The target is a GNAT family acetyltransferase from the Terrabacteria group.

Target sequence: MMFKQEPGRFYINDESGKMIAEITYKYIGEYIAATHTFVDPVLRGQGIAQKLVDEVVRLSRSEGKKIDPVCPYVKNLFEKDMQYSDVYLKR

Starting minibinder sequence: GAAEYAKMSLEELEEVRERLIRQAQAAEARLTRLHRQGDRYWREIRRVRRYYDRLFDEVELIAAAQ

Every structure and binding outcome here comes from computational prediction, and none has been measured.

## Step 1: position 63

How does a binder with A to R at position 63 compare in affinity with the starting design, our first reference?

Its predicted affinity closely matches the reference. The new R63, on binder helix 3, rests against target I28 and G29, while the starting design has no reliable pose for comparison. These contacts bring no clear advantage, and the substitution is not kept.

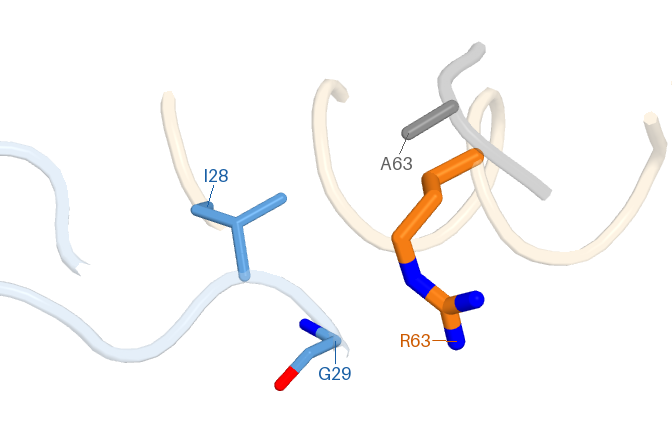
A to R at position 63 beside target I28 and G29, with the old side chain gray, the new one orange and target residues blue. Dashes in these pictures mark polar contacts in a single prediction; a bond that most other predictions lack is treated as absent in the text.

## Step 2: positions 17 and 57

Do R to N at position 17 and D to E at position 57 hurt or help binding?

They hurt predicted binding. Helix 2 loses a positive charge and an acidic side chain on helix 3 lengthens, but neither design docks convincingly, so contacts cannot explain the decline. The reference stands.

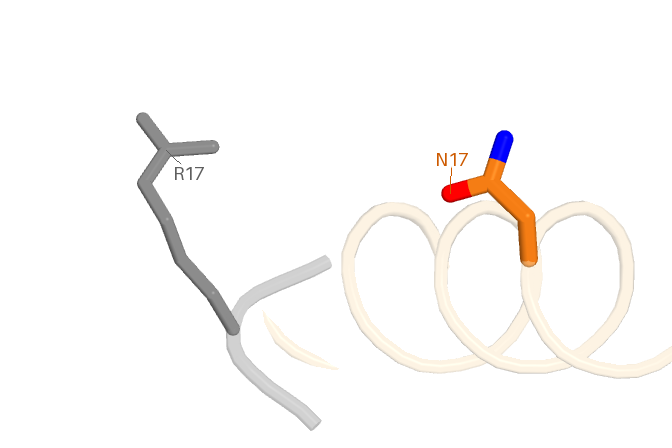
R to N at position 17, with the old binder laid onto the new pose and no target residue near enough to draw.

## Step 3: position 49

What is the binding consequence of R to S at position 49?

Predicted binding is reduced. A long, positive side chain on helix 3 becomes a small, polar one. With no dependable pose before or after, the cause is unclear, and the binder keeps R49.

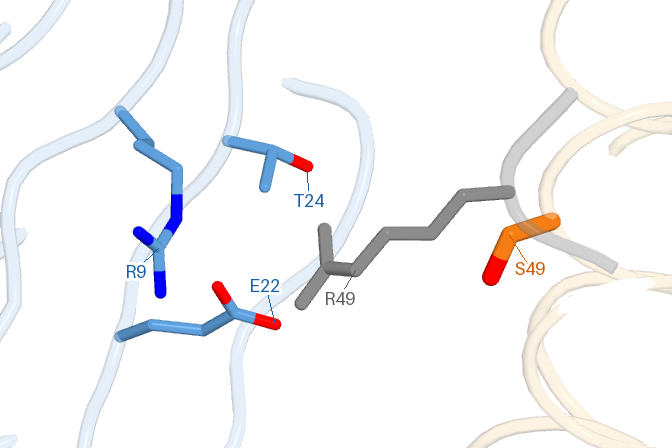
R to S at position 49, with target R9, E22 and T24.

## Step 4: positions 28 and 60

How does a variant with E to G at position 28 and E to A at position 60 compare with the reference?

It is predicted to outperform the reference by a wide margin. The binder now takes a defined pose, with G28 on helix 2 grazing target H36 and A60 on helix 3 lying against target I28.

Glycine may let helix 2 approach closely, and alanine suits a hydrophobic neighbor better than charged glutamate does. Either or both could account for the gain. This variant becomes the reference.

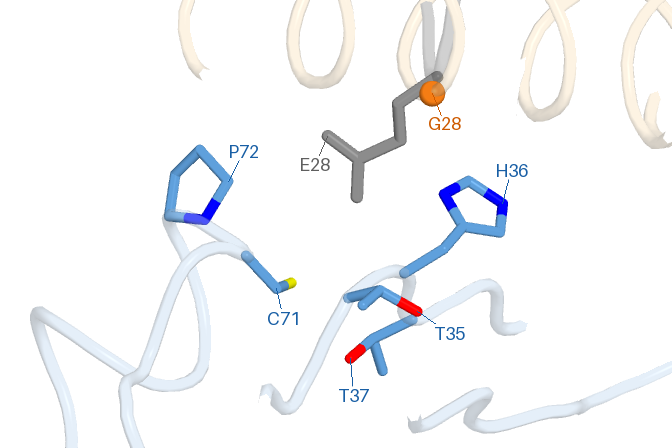
E to G at position 28, with target T35, H36, T37, C71 and P72.

## Step 5: position 32

Does T to K at position 32 hurt or help binding?

It hurts, according to the prediction. On helix 2, T32 sits against target F38, whereas K32 only brushes target H36, T37 and F38. The salt bridge to target K26 also passes from binder D53 to D57. Looser packing may contribute to the decline, and T32 stays.

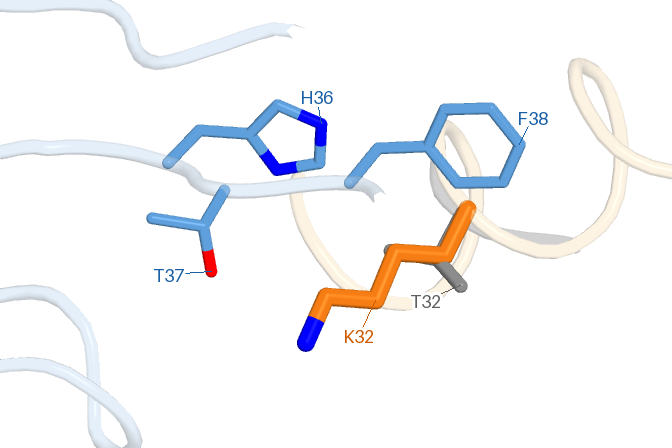
T to K at position 32, with target H36, T37 and F38.

## Step 6: positions 17 and 49

What happens to binding with R to H at position 17 and R to Q at position 49?

Predicted binding falls sharply. Binder H17 still leans on target R91, without the like-charge pairing of R17. Binder R49 forms a salt bridge with target E22 despite the nearby positive target R9, but neutral Q49 holds no lasting contact.

The pose also shifts. Binder H35 leaves target F38 and binder Y52 leaves target T35. Binder T32 gains a hydrogen bond to target H36, while binder R36 pairs with target D40 but nears the positive target K18. Losing the E22 bridge may drive this, though neither substitution is isolated. Both are dropped.

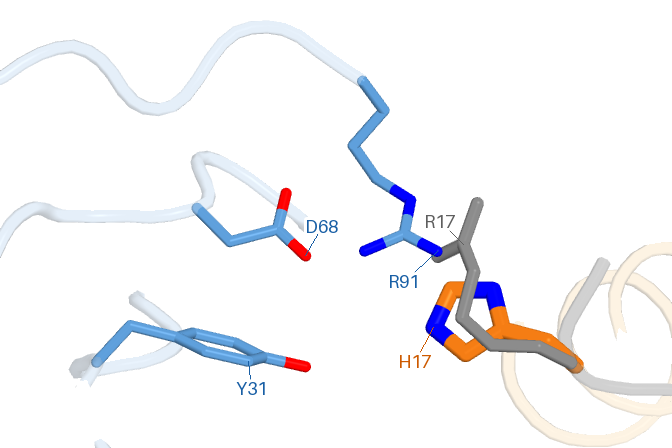
R to H at position 17, with target Y31, D68 and R91.

## Step 7: positions 17 and 60

How does affinity with R to P at position 17 and A to G at position 60 compare with the reference?

It is predicted to fall far short. The reference sets R17 against target R91 and A60 against target I28, while the variant has no reliable pose. Proline and glycine both tend to destabilize helices, and glycine also removes the methyl group facing target I28, so either could be responsible. Neither is kept.

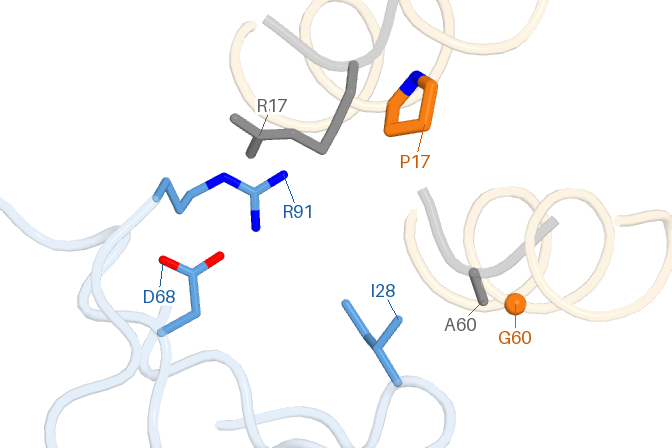
R to P at position 17 and A to G at position 60, with target I28, D68 and R91.

## Step 8: position 39

Does D to N at position 39 hurt or help binding?

Neither: predicted binding is about the same. In the binder's loop, D39 skims target G17, K18 and M19, while N39 hydrogen-bonds to the backbone of G17. A bond in such a spot may do little more than replace one to water. The reference keeps D39.

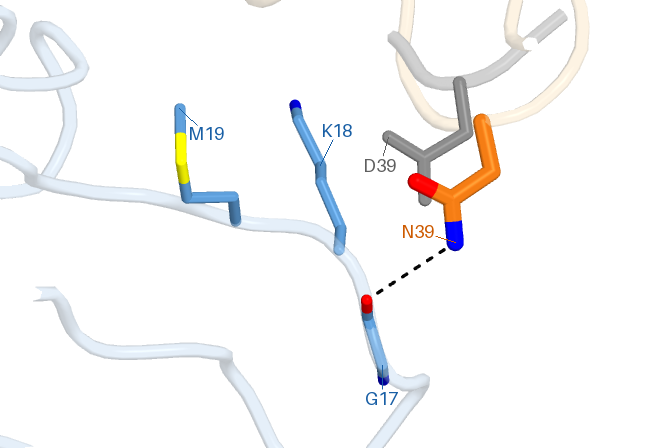
D to N at position 39, with target G17, K18 and M19.

## Step 9: positions 21 and 49

What do I to V at position 21 and R to S at position 49 mean for binding?

Computed binding is greatly reduced. On helix 2, I21 nestles against target V70, which the shorter V21 scarcely reaches. Binder S49 loses the salt bridge to target E22 and finds no stable partner. Both losses plausibly matter, and the reference is unchanged.

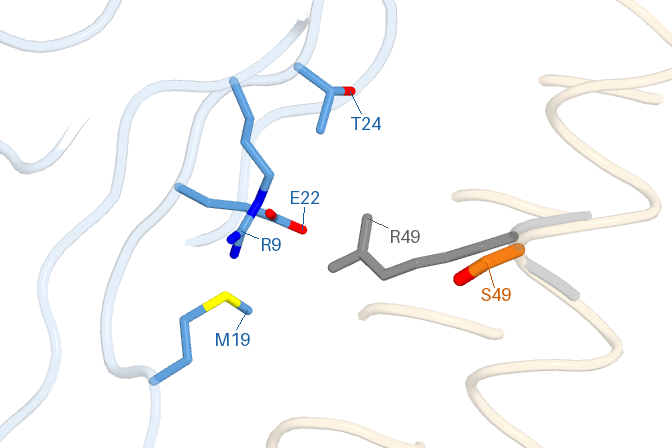
R to S at position 49, with target R9, M19, E22 and T24.

## Step 10: position 49

How does the variant with R to H at position 49 compare with the reference?

Its predicted affinity falls short. Binder H49 only grazes target E22 and T24, and binder D53 stops packing against target K26. Histidine is shorter than arginine and mostly uncharged, which suggests that pairing with target E22 takes reach and positive charge. R49 remains.

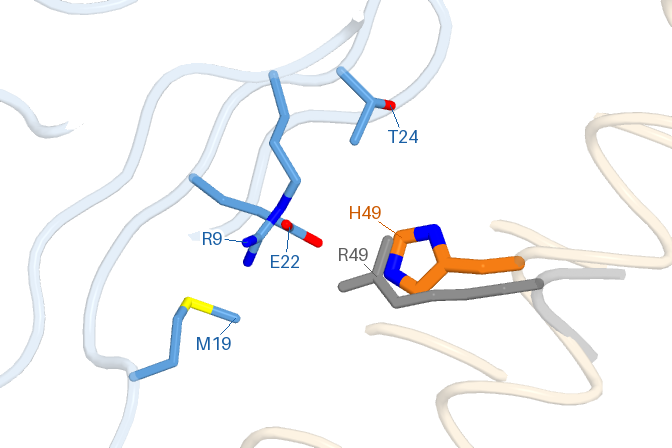
R to H at position 49, with target R9, M19, E22 and T24.

## Step 11: positions 38 and 49

Do G to M at position 38 and R to L at position 49 hurt or help?

They hurt predicted binding badly, and the variant cannot be placed with confidence. In the reference, loop residue G38 lightly touches target K18 and R49 pairs with target E22. Leucine cannot form that bridge, and methionine may restrict the loop. Both substitutions are discarded.

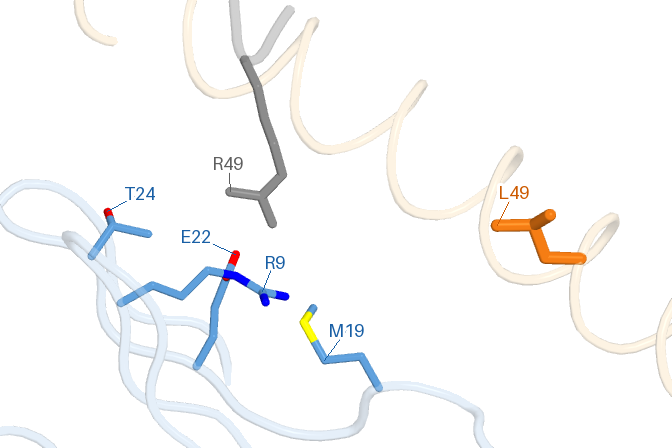
R to L at position 49, with the variant laid onto the earlier design's pose beside target R9, M19, E22 and T24.

## Step 12: positions 28 and 53

What is the effect on binding of G to L at position 28 and D to Q at position 53?

Modeled binding is much weaker, with no trustworthy pose. Leucine may crowd the spot where binder G28 approaches target H36. On helix 3, glutamine lacks the charge that lets D53 form a salt bridge as it lies against target K26. The two effects cannot be separated, and neither substitution is kept.

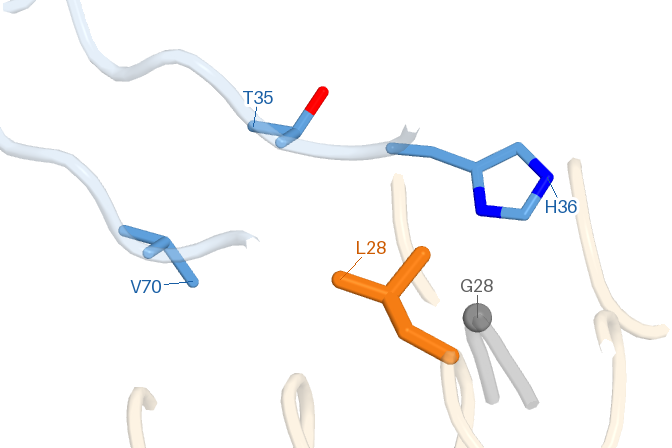
G to L at position 28, with target T35, H36 and V70.

## Step 13: positions 25 and 38

How does a binder with Q to N at position 25 and G to A at position 38 compare with the reference?

It falls far short in predicted affinity and has no settled pose. On helix 2, Q25 hydrogen-bonds to the backbone of target V70, which the shorter asparagine may not reach. Alanine could also strain the binder's loop near target K18. The reference stands.

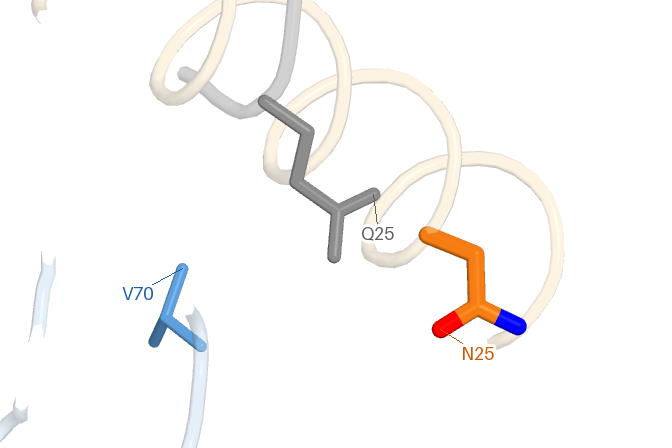
Q to N at position 25, with the variant laid onto the earlier design's pose beside target V70.

## Step 14: positions 31 and 32

Do L to N at position 31 and T to Q at position 32 hurt or help?

They severely hurt predicted binding, leaving the pose uncertain. In the reference, L31 and T32 on helix 2 lie against target H36 and F38, respectively. Polar amides probably cover these rings less well, though each one's share is unknown. Neither is carried forward.

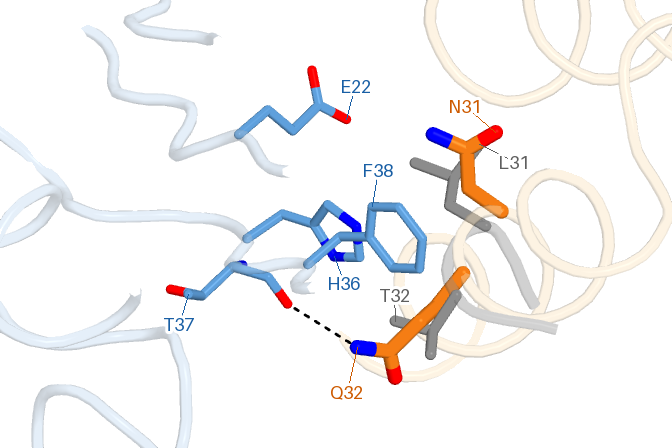
L to N at position 31 and T to Q at position 32, with target E22, H36, T37 and F38.

## Step 15: positions 12 and 35

What is the binding consequence of E to Q at position 12 and H to Y at position 35?

Predicted binding is enhanced. Both sites are on helix 2, but position 12 has no persistent target contact in either design. Binder H35 meets target M19 and F38. Y35 keeps these, adds packing against target E22 and H36, and hydrogen-bonds to E22. Binder T32 also gains a hydrogen bond to target H36.

Tyrosine's larger ring and hydroxyl offer a plausible explanation, although a contribution from Q12 cannot be excluded. Both enter the new reference.

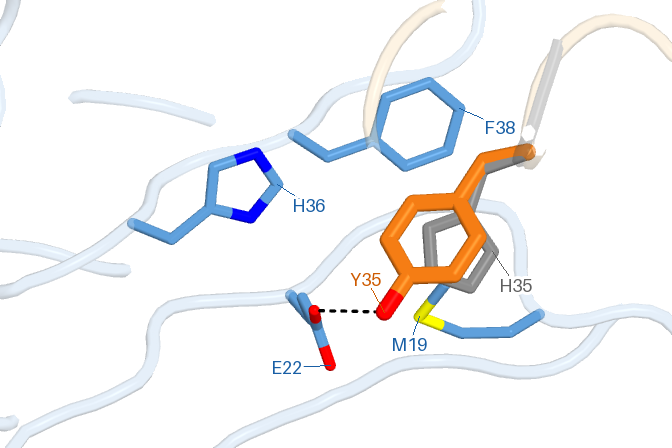
H to Y at position 35, with target M19, E22, H36 and F38.

## Step 16: position 52

How does the variant with Y to H at position 52 compare with the reference?

It outperforms the reference in predicted affinity. On helix 3, H52 retains tyrosine's packing against target T35 and the hydrogen bond to that residue's backbone, but gives up contact with target H36. Binder F56 now reaches target A33, so the smaller ring may let the helix settle more snugly. This becomes the reference.

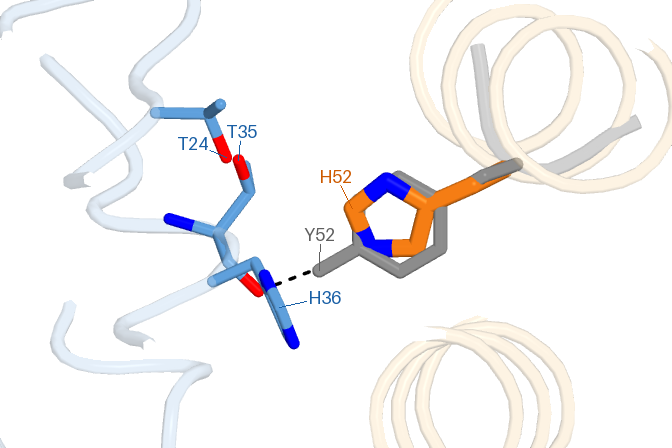
Y to H at position 52, with target T24, T35 and H36.

## Step 17: positions 32 and 35

Do T to R at position 32 and Y to Q at position 35 hurt or help?

Neither: computed binding hardly changes. Binder R32 lies against target H36, replacing threonine's hydrogen bond to H36 and packing against F38. Binder Q35 hydrogen-bonds to target E22 and H36, but of tyrosine's packing partners it keeps only F38.

Elsewhere, binder L31 gains contact with target H36, binder G28 loses its backbone hydrogen bond to that residue, and binder R36 leaves target F38. Gains and losses appear to balance, and the reference is retained.

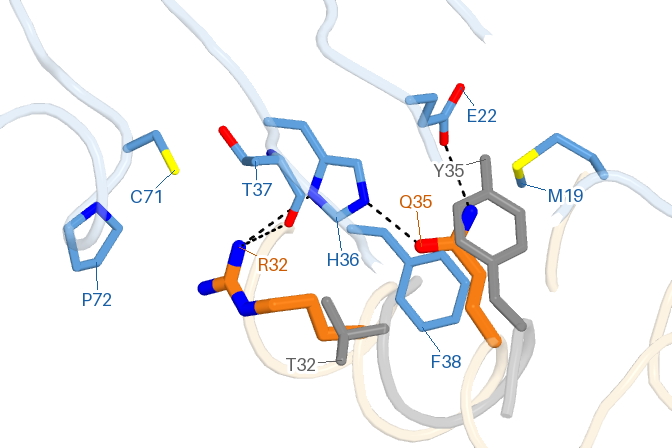
T to R at position 32 and Y to Q at position 35, with target M19, E22, H36, T37 and F38 among the residues drawn.

## The resulting design

The best design overall comes from step 16 and is predicted to bind far better than the start, with a confidently modeled interface. It carries E to Q at position 12, E to G at position 28, H to Y at position 35, Y to H at position 52 and E to A at position 60.

Final sequence: GAAEYAKMSLEQLEEVRERLIRQAQAAGARLTRLYRQGDRYWREIRRVRRYHDRLFDEVALIAAAQ

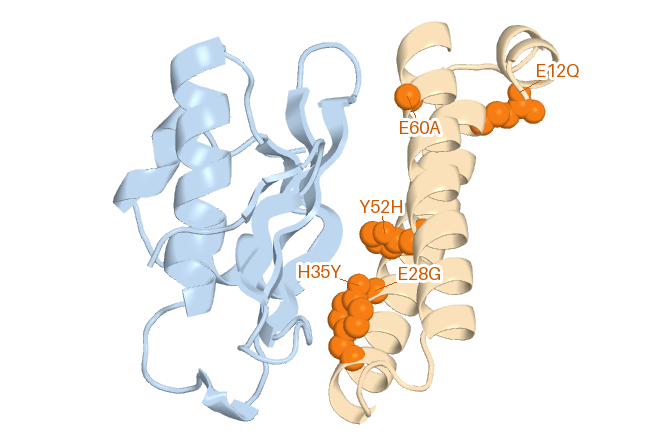
The whole final complex, with the target pale blue, the binder pale orange and side chains that differ from the start as orange spheres.

## What this target wants from a binder

On binder helix 2, the predictions favor hydrophobic I21 and the long amide of Q25 at target V70, and tiny G28 beside target H36. T32 and Y35 combine packing and hydrogen bonds around target M19, E22, H36 and F38, although arginine and glutamine together serve about as well.

On helix 3, they favor long, positive R49 for target E22, a compact hydrogen-bonding ring at position 52 for target T35, and acidic D53 and D57 for target K26. Nonpolar F56 covers target K26, A33, T35 and V70, while binder V59 and small A60 meet target I28. Single substitutions support the choices at positions 32, 49 and 52, and the rest depend on paired substitutions or modeled contacts alone.

The predictions argue most consistently against replacing binder R49. They also disfavor lysine at position 32, glutamates at both 28 and 60, and amides at both 31 and 32. More tentatively, they discourage bulk at position 28, loss of charge at 53, shorter side chains at 21 and 25, replacing loop G38, and helix-weakening residues at 17 and 60.